Side-chain changes in a nanobody against a streptococcal SnoaL-like domain

The nanobody covers a surface of helix, strands and loops on its target, a SnoaL-like domain from Streptococcus, where nonpolar side chains lie among polar and charged ones. All structures, and every verdict on whether a change strengthens, weakens or maintains binding, are computed rather than measured.

Target sequence: MTNLETLTLFFRAENQRDWKTCQKFLHTKIIWELHEQKVSIIHGIEDYLYKIQQAYRHNTVQFSRLHTFSTDENRIVTILKNDFSQLSCDIFEFENGLIVREYKYLL

Starting nanobody: EVQLVESGGGLVQPGRSLTLSCAASGFNIRTYIMGWYRQAPGKQRELVAAIASSIGKYADSVKGRFTISRDNAKNSIYLQMNSLRPEDTALYYCAAYRALGLGEDYWGQGTQVTVSS

Structure prediction before any mutation:
């Protein structure tokens, strides 16, 4: 299964709030770096899953990919759009088929 | 210091209208999803309406009766509630959140709406 296929399944699970399936694609030492007004850094799969669940706790917001491209085998860059037309740039890095790092820039 | 302050609640008869206001301070609402939630006694808090980028979304139970709006210059959002029904009776909260990240969730203290004869 390619890293692109993995990412597609991860996004589908996220939109479905299927956190057990999301967990299968995450490296235990994942680092999640969020760039909004401040930079926030989340270390580890437990904190990643807690924080992403908190972000969706009070809403049913959905998102889709507008653009996707790979810079190399282990890095995929996406532009995402949610159903309020908010945009983000999300960069995913892979190690052995698992997501090991995510950068998210709110646009 | 971040604050969301609701106002405009009260006691009204069925079929009447109210406008709720929420003034935000300590952050800029422009980059947030802003929402109105309500909680009736003994029930879970539920989404009523949310707005971002001039796009409003509504719970099915209020579509066609309620309108959410925002004024970025006043850093405020509003809920126009028309054709009020007894089942709209609840404590109404203003909220701010970011759906795609760690953004802080902010909540107001709530304003009571009571729809009764």
């Amino acid at each position: 299964m390619t890293n692109l296929e993995t990412l597609t399944l991860f996004f589908r699970a996220e939109n479905q709030r299927d956190w057990k399936t999301c967990q299968k694609f995450l490296h235990t030492k994942i680092i999640w770096e969020l760039h909004e007004q401040k930079v926030s850094i989340i270390h580890g799969i437990e904190d990643y899953l807690y924080k992403i669940q908190q972000a969706y706790r009070h809403n049913t917001v959905q998102f889709s990919r507008l653009h996707t491209f790979s810079t190399d085998e282990n890095r995929i860059v996406t532009i995402l759009k949610n159903d309020f037309s908010q945009l983000s740039c999300d960069i995913f890095e892979f190690e052995n088929g698992l997501i090991v790092r995510e950068y998210k820039y709110l646009l | 210091e971040v604050q969301l302050v609701e106002s405009g609640g009260g006691l009204v008869q069925p079929g009447r209208s109210l406008t709720l206001s929420c003034a935000a301070s300590g952050f800029n609402i422009r980059t947030y999803i802003m929402g109105w939630y309500r909680q009736a006694p003994g029930k879970q808090r539920e989404l009523v309406a949310a707005i971002a980028s001039s796009i409003g979304k509504y719970a099915d139970s209020v579509k066609g009766r309620f309108t959410i709006s925002r004024d970025n210059a006043k850093n405020s959002i509003y809920l126009q509630m028309n054709s009020l029904r007894p089942e709209d009776t609840a404590l109404y909260y203003c909220a701010a959140y970011r759906a795609l990240g760690l953004g802080e969730d902010y909540w107001g203290q709530g304003t009571q709406v009571t729809v009764s004869s």

Residues are numbered sequentially along each chain, not by an antibody scheme. At the start, the binder's CDR1 and CDR2 loops gather around target Phe84, framework residues Tyr37 and Trp107 meet target His58, and CDR3 reaches across the helix and strands. Each step modifies the baseline, the best design so far, and all changes are in the binder.

Step 1, Ala99Pro + Gly101Ala in CDR3, is predicted to improve binding greatly and becomes the baseline. Ala99 rests on target Val61, whereas Pro99 also covers Ala55 and Tyr56. Ala101, like the glycine, only grazes the target. Binder Lys57 gains a hydrogen bond to the target Asp83 backbone, and Leu100 gains packing against target Gln86 and Leu106. Both changes restrict backbone freedom and may help hold the loop in shape.

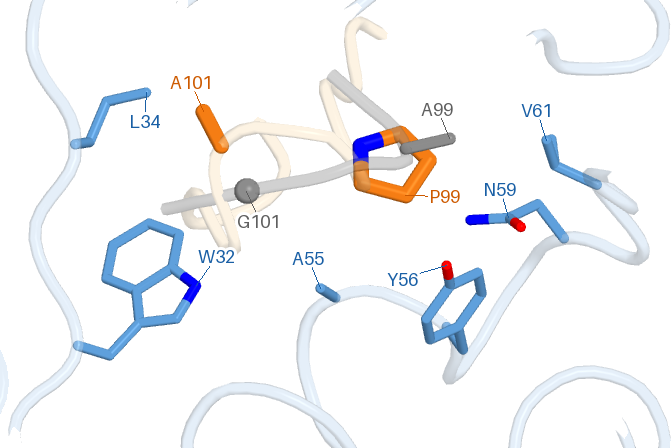
Ala99Pro + Gly101Ala near target Trp32, Ala55, Tyr56 and Val61, with old side chains gray, new ones orange and target residues blue. Each close-up shows one of several predicted models, with close polar atoms joined by dashes; the text counts only contacts that most of the models share.

Step 2, Lys57Leu + Tyr97Ala, scores far below the baseline. The variant cannot be placed reliably, so only the old contacts offer clues. Leucine cannot reproduce the salt bridge and hydrogen bond between Lys57 in CDR2 and target Asp83, and alanine lacks the CDR3 ring that lies against target Asn59.

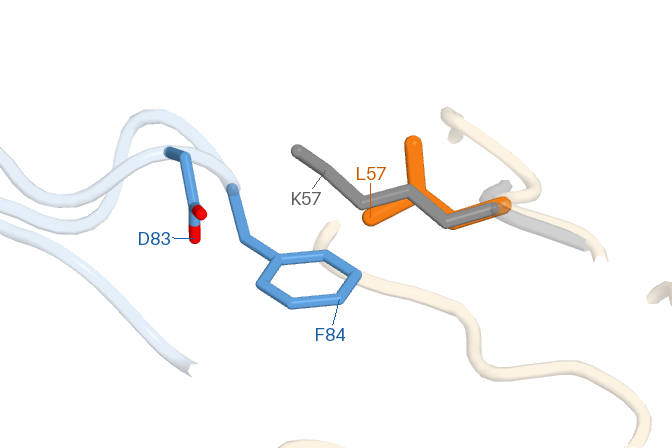
Lys57Leu, laid onto the earlier pose, beside target Asp83 and Phe84.

In step 3, Thr31Arg + Asp105Pro is expected to hurt badly. No dependable pose emerges, although both original residues are peripheral: Thr31 in CDR1 brushes target Gln86, and Asp105 in CDR3 brushes target Gln54, Ala55 and His58. These contacts explain little, though proline might distort the loop.

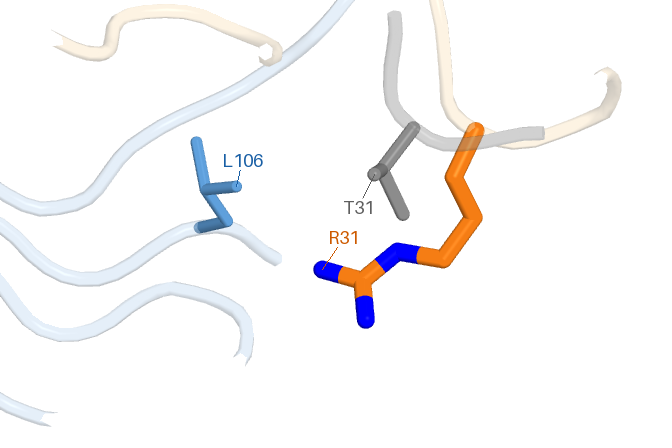
Thr31Arg shown with target Leu106.

Step 4, Tyr32Lys + Gly103His, is predicted to be strongly deleterious. Position 32 in CDR1 stays marginal. His103 hydrogen-bonds to and lies against target Glu36, where glycine only skims target Ala55, and binder Arg98 loses its salt bridge to Glu36. The histidine may be displacing a better partner for the carboxylate.

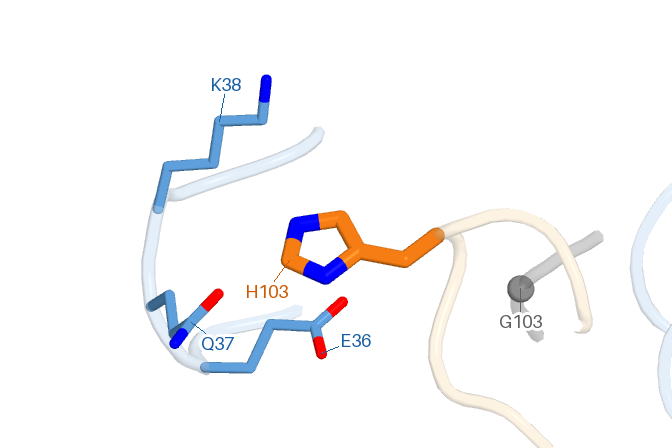
Gly103His beside target Glu36, Gln37 and Lys38.

Ile33His + Tyr97Ser, step 5, is predicted to impair binding severely and leaves the pose uncertain. In the baseline, Ile33 of CDR1 sits against target Phe84, and Tyr97 against target Asn59. The more polar replacements probably suit this packing poorly, though either could be responsible.

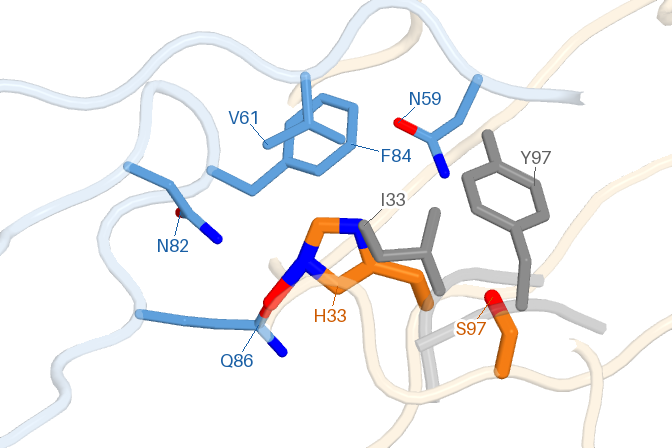
Ile33His + Tyr97Ser with target Asn59, Val61 and Phe84.

Step 6, Thr31Arg + Leu100Met, scores above the baseline, and both changes are carried forward. Met100 keeps the leucine's contacts with target Gln86 and Leu106 and adds Leu87 and Ser88, suggesting that a longer, unbranched chain fits these strands well. Arg31 merely grazes target Gln37. Its acceptance here points to Asp105Pro as the likelier problem in step 3.

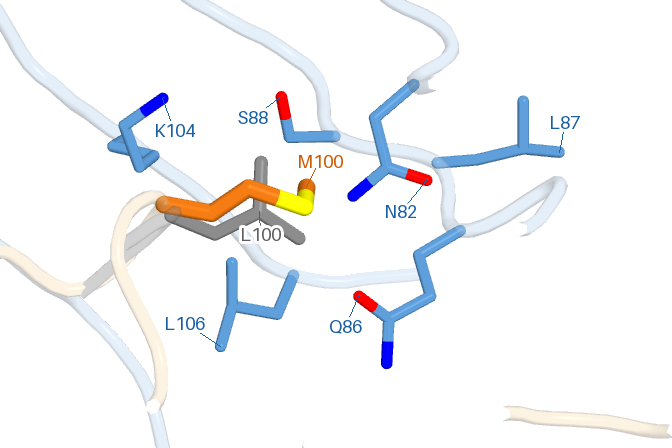
Leu100Met among target Gln86, Leu87, Ser88 and Leu106.

For step 7, Ala50Gly + Arg98Gly, the prediction is a large loss of binding, with no trustworthy pose. The changes remove a CDR2 methyl group from target Phe84 and the positive charge paired with target Glu36. The glycines may also loosen the loops.

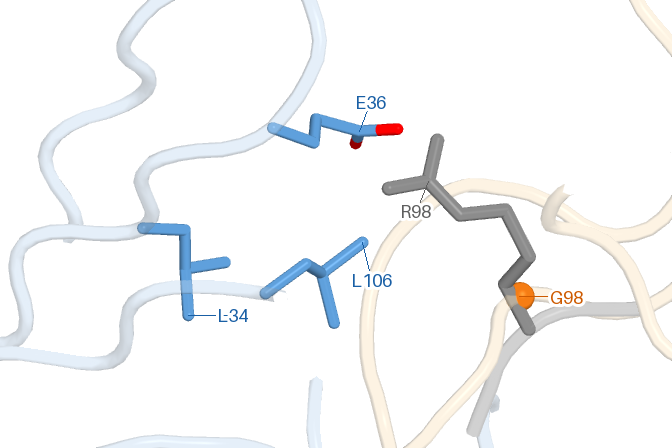
Arg98Gly with target Leu34, Glu36 and Leu106.

Step 8, Ala52Val + Asp105Asn, scores far below the baseline and yields no reliable placement. Ala52 in CDR2 lies against target Phe84, where a branched side chain may not fit. Asp105 has only glancing contact with target Gln54 and His58, but a role for its charge cannot be excluded.

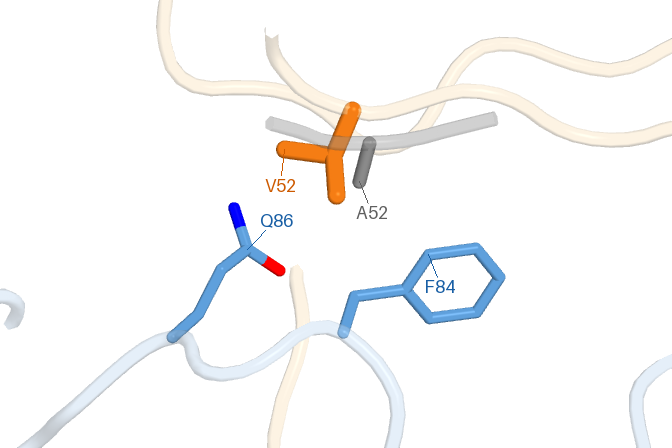
Ala52Val beside target Phe84 and Gln86.

In step 9, Tyr97Phe + Leu102Val is expected to hurt considerably. Leu102 in CDR3 occupies a largely hydrophobic pocket formed by target Trp32, Ile42, Tyr48, Lys51, Ile52 and Ala55. Valine, perhaps too short to fill it, only skims target Leu34 and Glu36. Position 97, now without its hydroxyl, moves from target Asn59 to His58.

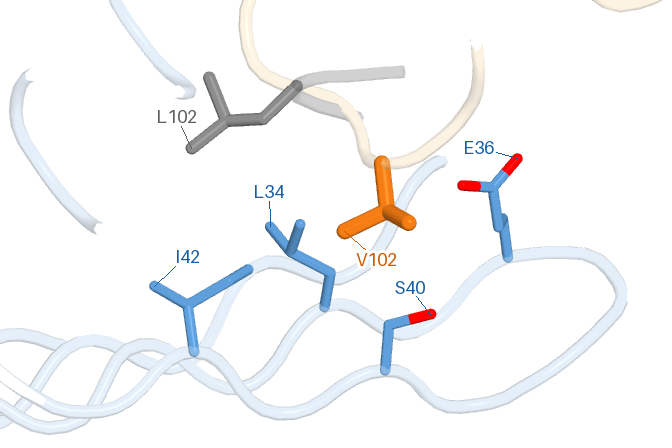
Leu102Val, with the old binder laid onto the new pose, near target Leu34, Glu36 and Ile42.

Ala101His + Leu102Ala, step 10, is predicted to impair binding greatly. His101 gains a hydrogen bond to target Glu36, but Ala102 reaches only target Leu34, Ile42 and Lys51, and binder Met100 leaves target Gln86 and Leu106. The polar bond apparently cannot repay the lost packing.

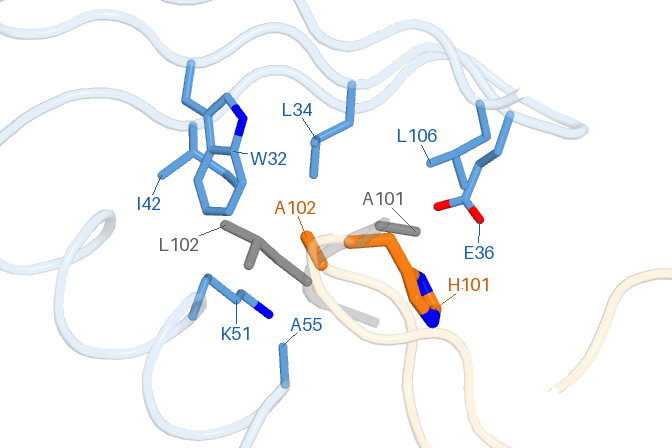
Ala101His + Leu102Ala near target Leu34, Glu36, Ile42 and Lys51.

Step 11, Asn28Asp + Arg31Leu in CDR1, scores far below the baseline. Position 28 has no lasting target contact in either form, and position 31 stays peripheral, so local contacts do not explain the result. Farther away, Pro99 loses target Ala55 and Leu102 trades target Ile52 for Leu34.

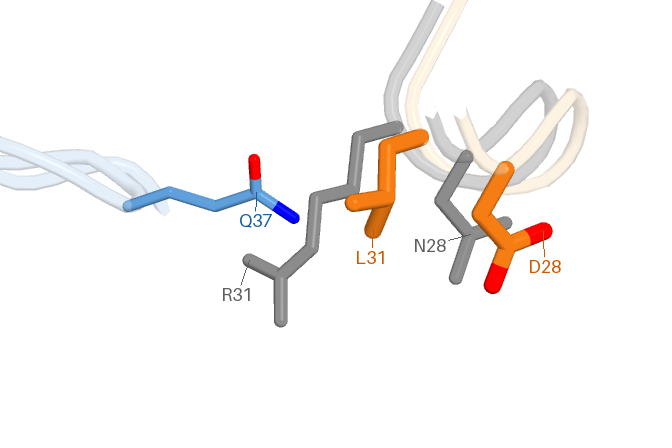
Asn28Asp + Arg31Leu with target Gln37.

In step 12, Tyr32Asn + Arg98His is predicted to be highly deleterious. Asn32, like the tyrosine, hardly meets target Gln86. His98 settles against target Leu106 without the salt bridge to Glu36, plausibly because histidine is shorter than arginine and mostly uncharged. Binder Met100 also loses target Gln86 and Leu106.

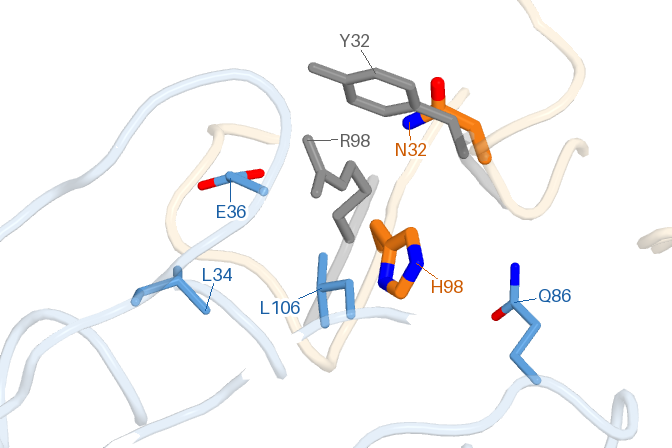
Tyr32Asn + Arg98His near target Glu36, Gln86 and Leu106.

Step 13, Met100Leu + Leu102Ile, is expected to hurt substantially. Ile102 retains the pocket except for target Ala55, which binder Pro99 also loses. Leu100 gives up target Ser88 and Leu106 while gaining Asn82 and a backbone hydrogen bond to target Lys104. As both changes preserve hydrophobicity, shape seems to matter at one or both positions.

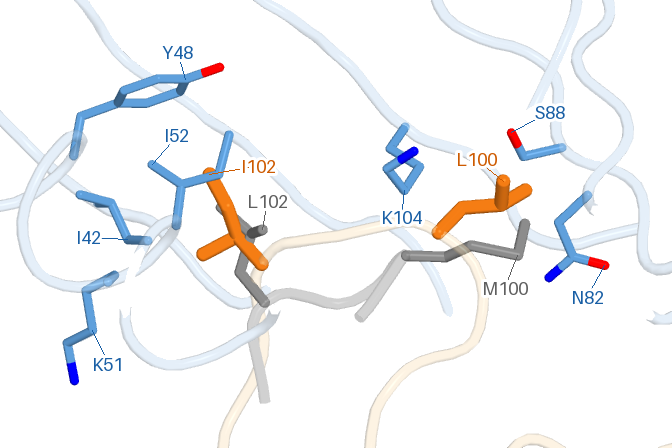
Met100Leu + Leu102Ile among target Ile42, Tyr48, Ile52, Ser88 and Lys104.

Ser53Asn + Gly103Asp, step 14, is predicted to be beneficial and becomes the baseline. Ser53 in CDR2 only brushes target Phe84 and Gln86, whereas Asn53 hydrogen-bonds to the backbone of target Phe84 and Ser85. Asp103, like the glycine, just grazes target Ala55. The longer reach of the amide is the likelier explanation, although neither change is tested alone.

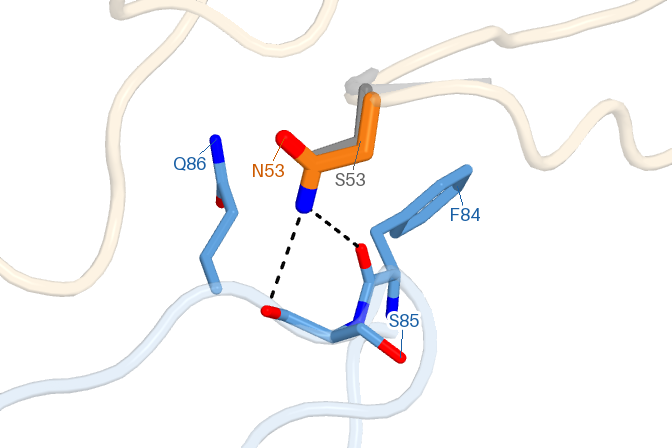
Ser53Asn beside target Phe84, Ser85 and Gln86.

Step 15, Arg98His + Met100Asn, scores far below the new baseline. His98 again forfeits the salt bridge to target Glu36, and the short, polar Asn100 keeps only target Leu106 of the methionine's partners. Binder Asp103 now lies close to target Glu36, where the like charges probably repel.

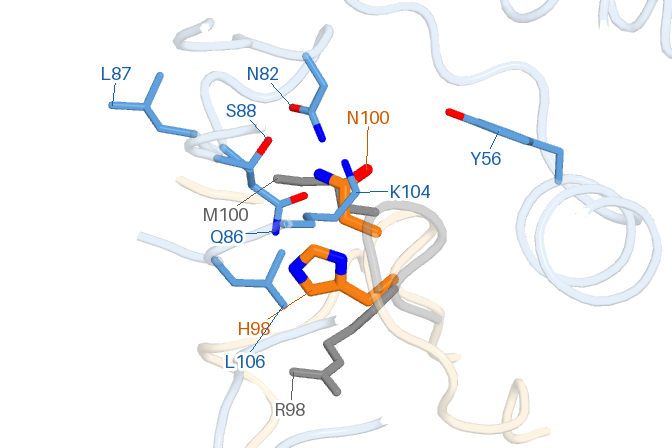
Arg98His + Met100Asn with target Gln86, Leu87, Ser88 and Leu106.

In step 16, Tyr32Phe + Arg98Leu is predicted to impair binding sharply. Phe32 gains packing against target Gln37, and Leu98 lies against target Glu36, Gln37 and Leu106 but cannot pair with the glutamate's charge. The binder shifts, and Pro99 loses target Ala55, Tyr56 and Val61. The added packing appears to be a poor exchange.

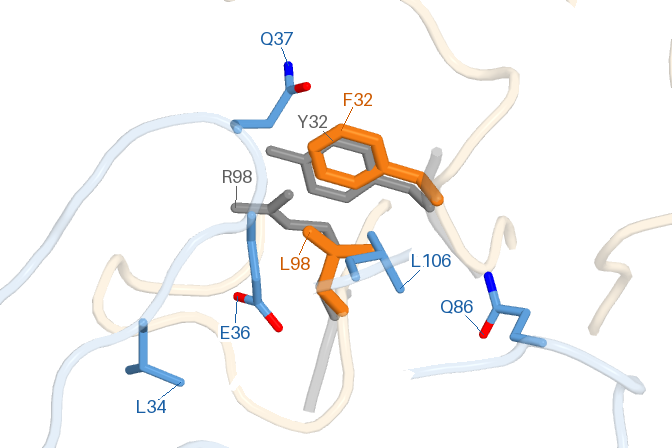
Tyr32Phe + Arg98Leu near target Glu36, Gln37 and Leu106.

Step 17, Pro99Ala + Ala101Gly, reverses step 1 and scores below the baseline. Ala99 keeps only target Val61, and the pose moves. The Gly101 backbone finds a hydrogen bond to target Arg57, but Arg98 loses its salt bridge to target Glu36 and Ala50 leaves target Phe84. This supports the idea that the replaced pair helps position the wider interface.

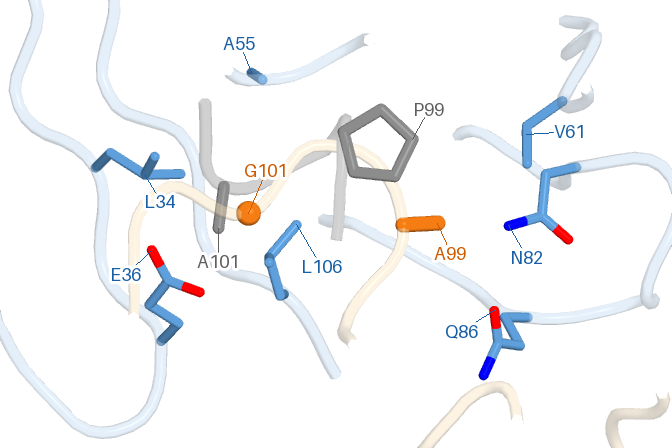
Pro99Ala + Ala101Gly near target Leu34, Glu36, Ala55 and Val61.

Met100Tyr + Leu102Ser, step 18, is predicted to be strongly deleterious. Ser102 abandons the hydrophobic pocket and hydrogen-bonds to target Glu36. The bulky Tyr100 keeps target Leu106 but exchanges Gln86, Leu87 and Ser88 for Tyr56 and Lys104. A new salt bridge from Asp103 to target Lys51 seems insufficient to offset the vacated pocket.

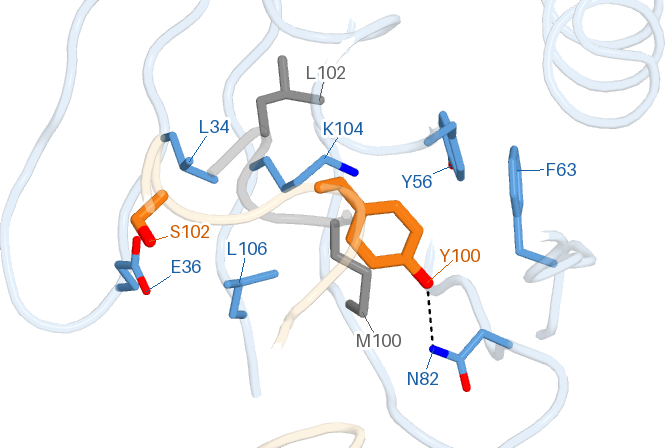
Met100Tyr + Leu102Ser with target Glu36, Tyr56, Lys104 and Leu106.

In step 19, Asn28Asp + Ala101Ser is expected to hurt greatly. Position 28 still makes no steady contact. Where Ala101 lightly touches target Trp32, Leu34 and Leu106, serine hydrogen-bonds to target Glu36. Pro99 loses target Ala55 and Met100 loses target Gln86 and Ser88, so the bond may draw CDR3 out of place. Asn28Asp, shared with step 11, could also contribute.

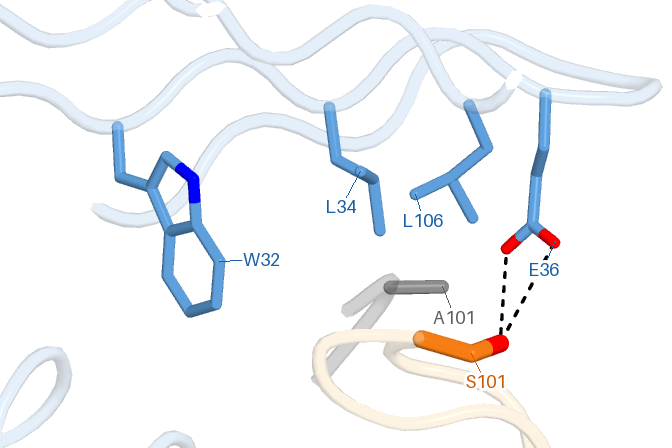
Ala101Ser beside target Trp32, Leu34, Glu36 and Leu106.

The best design is that of step 14, carrying Thr31Arg + Ser53Asn + Ala99Pro + Leu100Met + Gly101Ala + Gly103Asp. It scores far above the starting nanobody, and its interface is predicted with confidence.

Final nanobody: EVQLVESGGGLVQPGRSLTLSCAASGFNIRRYIMGWYRQAPGKQRELVAAIANSIGKYADSVKGRFTISRDNAKNSIYLQMNSLRPEDTALYYCAAYRPMALDEDYWGQGTQVTVSS

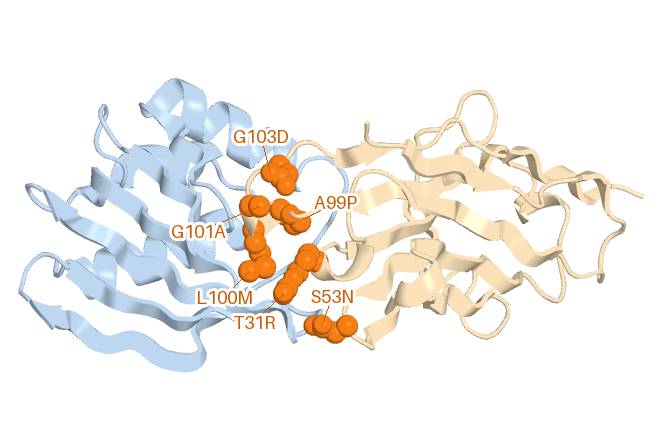
The final complex, with the target pale blue, the binder pale orange and side chains that differ from the start as orange spheres.

Against this target, the predictions favor a CDR3 that combines a positive charge with closely fitted nonpolar side chains. Arg98 pairs with target Glu36, Pro99 covers target Ala55, Tyr56 and Val61, and flexible Met100 lies along target Gln86 to Ser88 and Leu106. A small Ala101 follows, and Leu102 fills the pocket around target Trp32, Ile42, Tyr48 and Ile52.

They also favor surrounding target Phe84 with binder Ile33, Ala50, Ala52 and Ile55, while Asn53 and Lys57 hydrogen-bond to the neighboring target backbone. Tyr97 rests on target Asn59, and Tyr37 and Trp107, which are never varied, hold target His58.

Because the changes come in pairs, individual penalties remain inferences. The predictions nonetheless argue against replacing binder Arg98 or Tyr97, shortening Leu102, or disturbing the fit around target Phe84. They also disfavor hydrogen bonds to target Glu36 from binder positions 101 to 103, which in every case come with lost contacts elsewhere.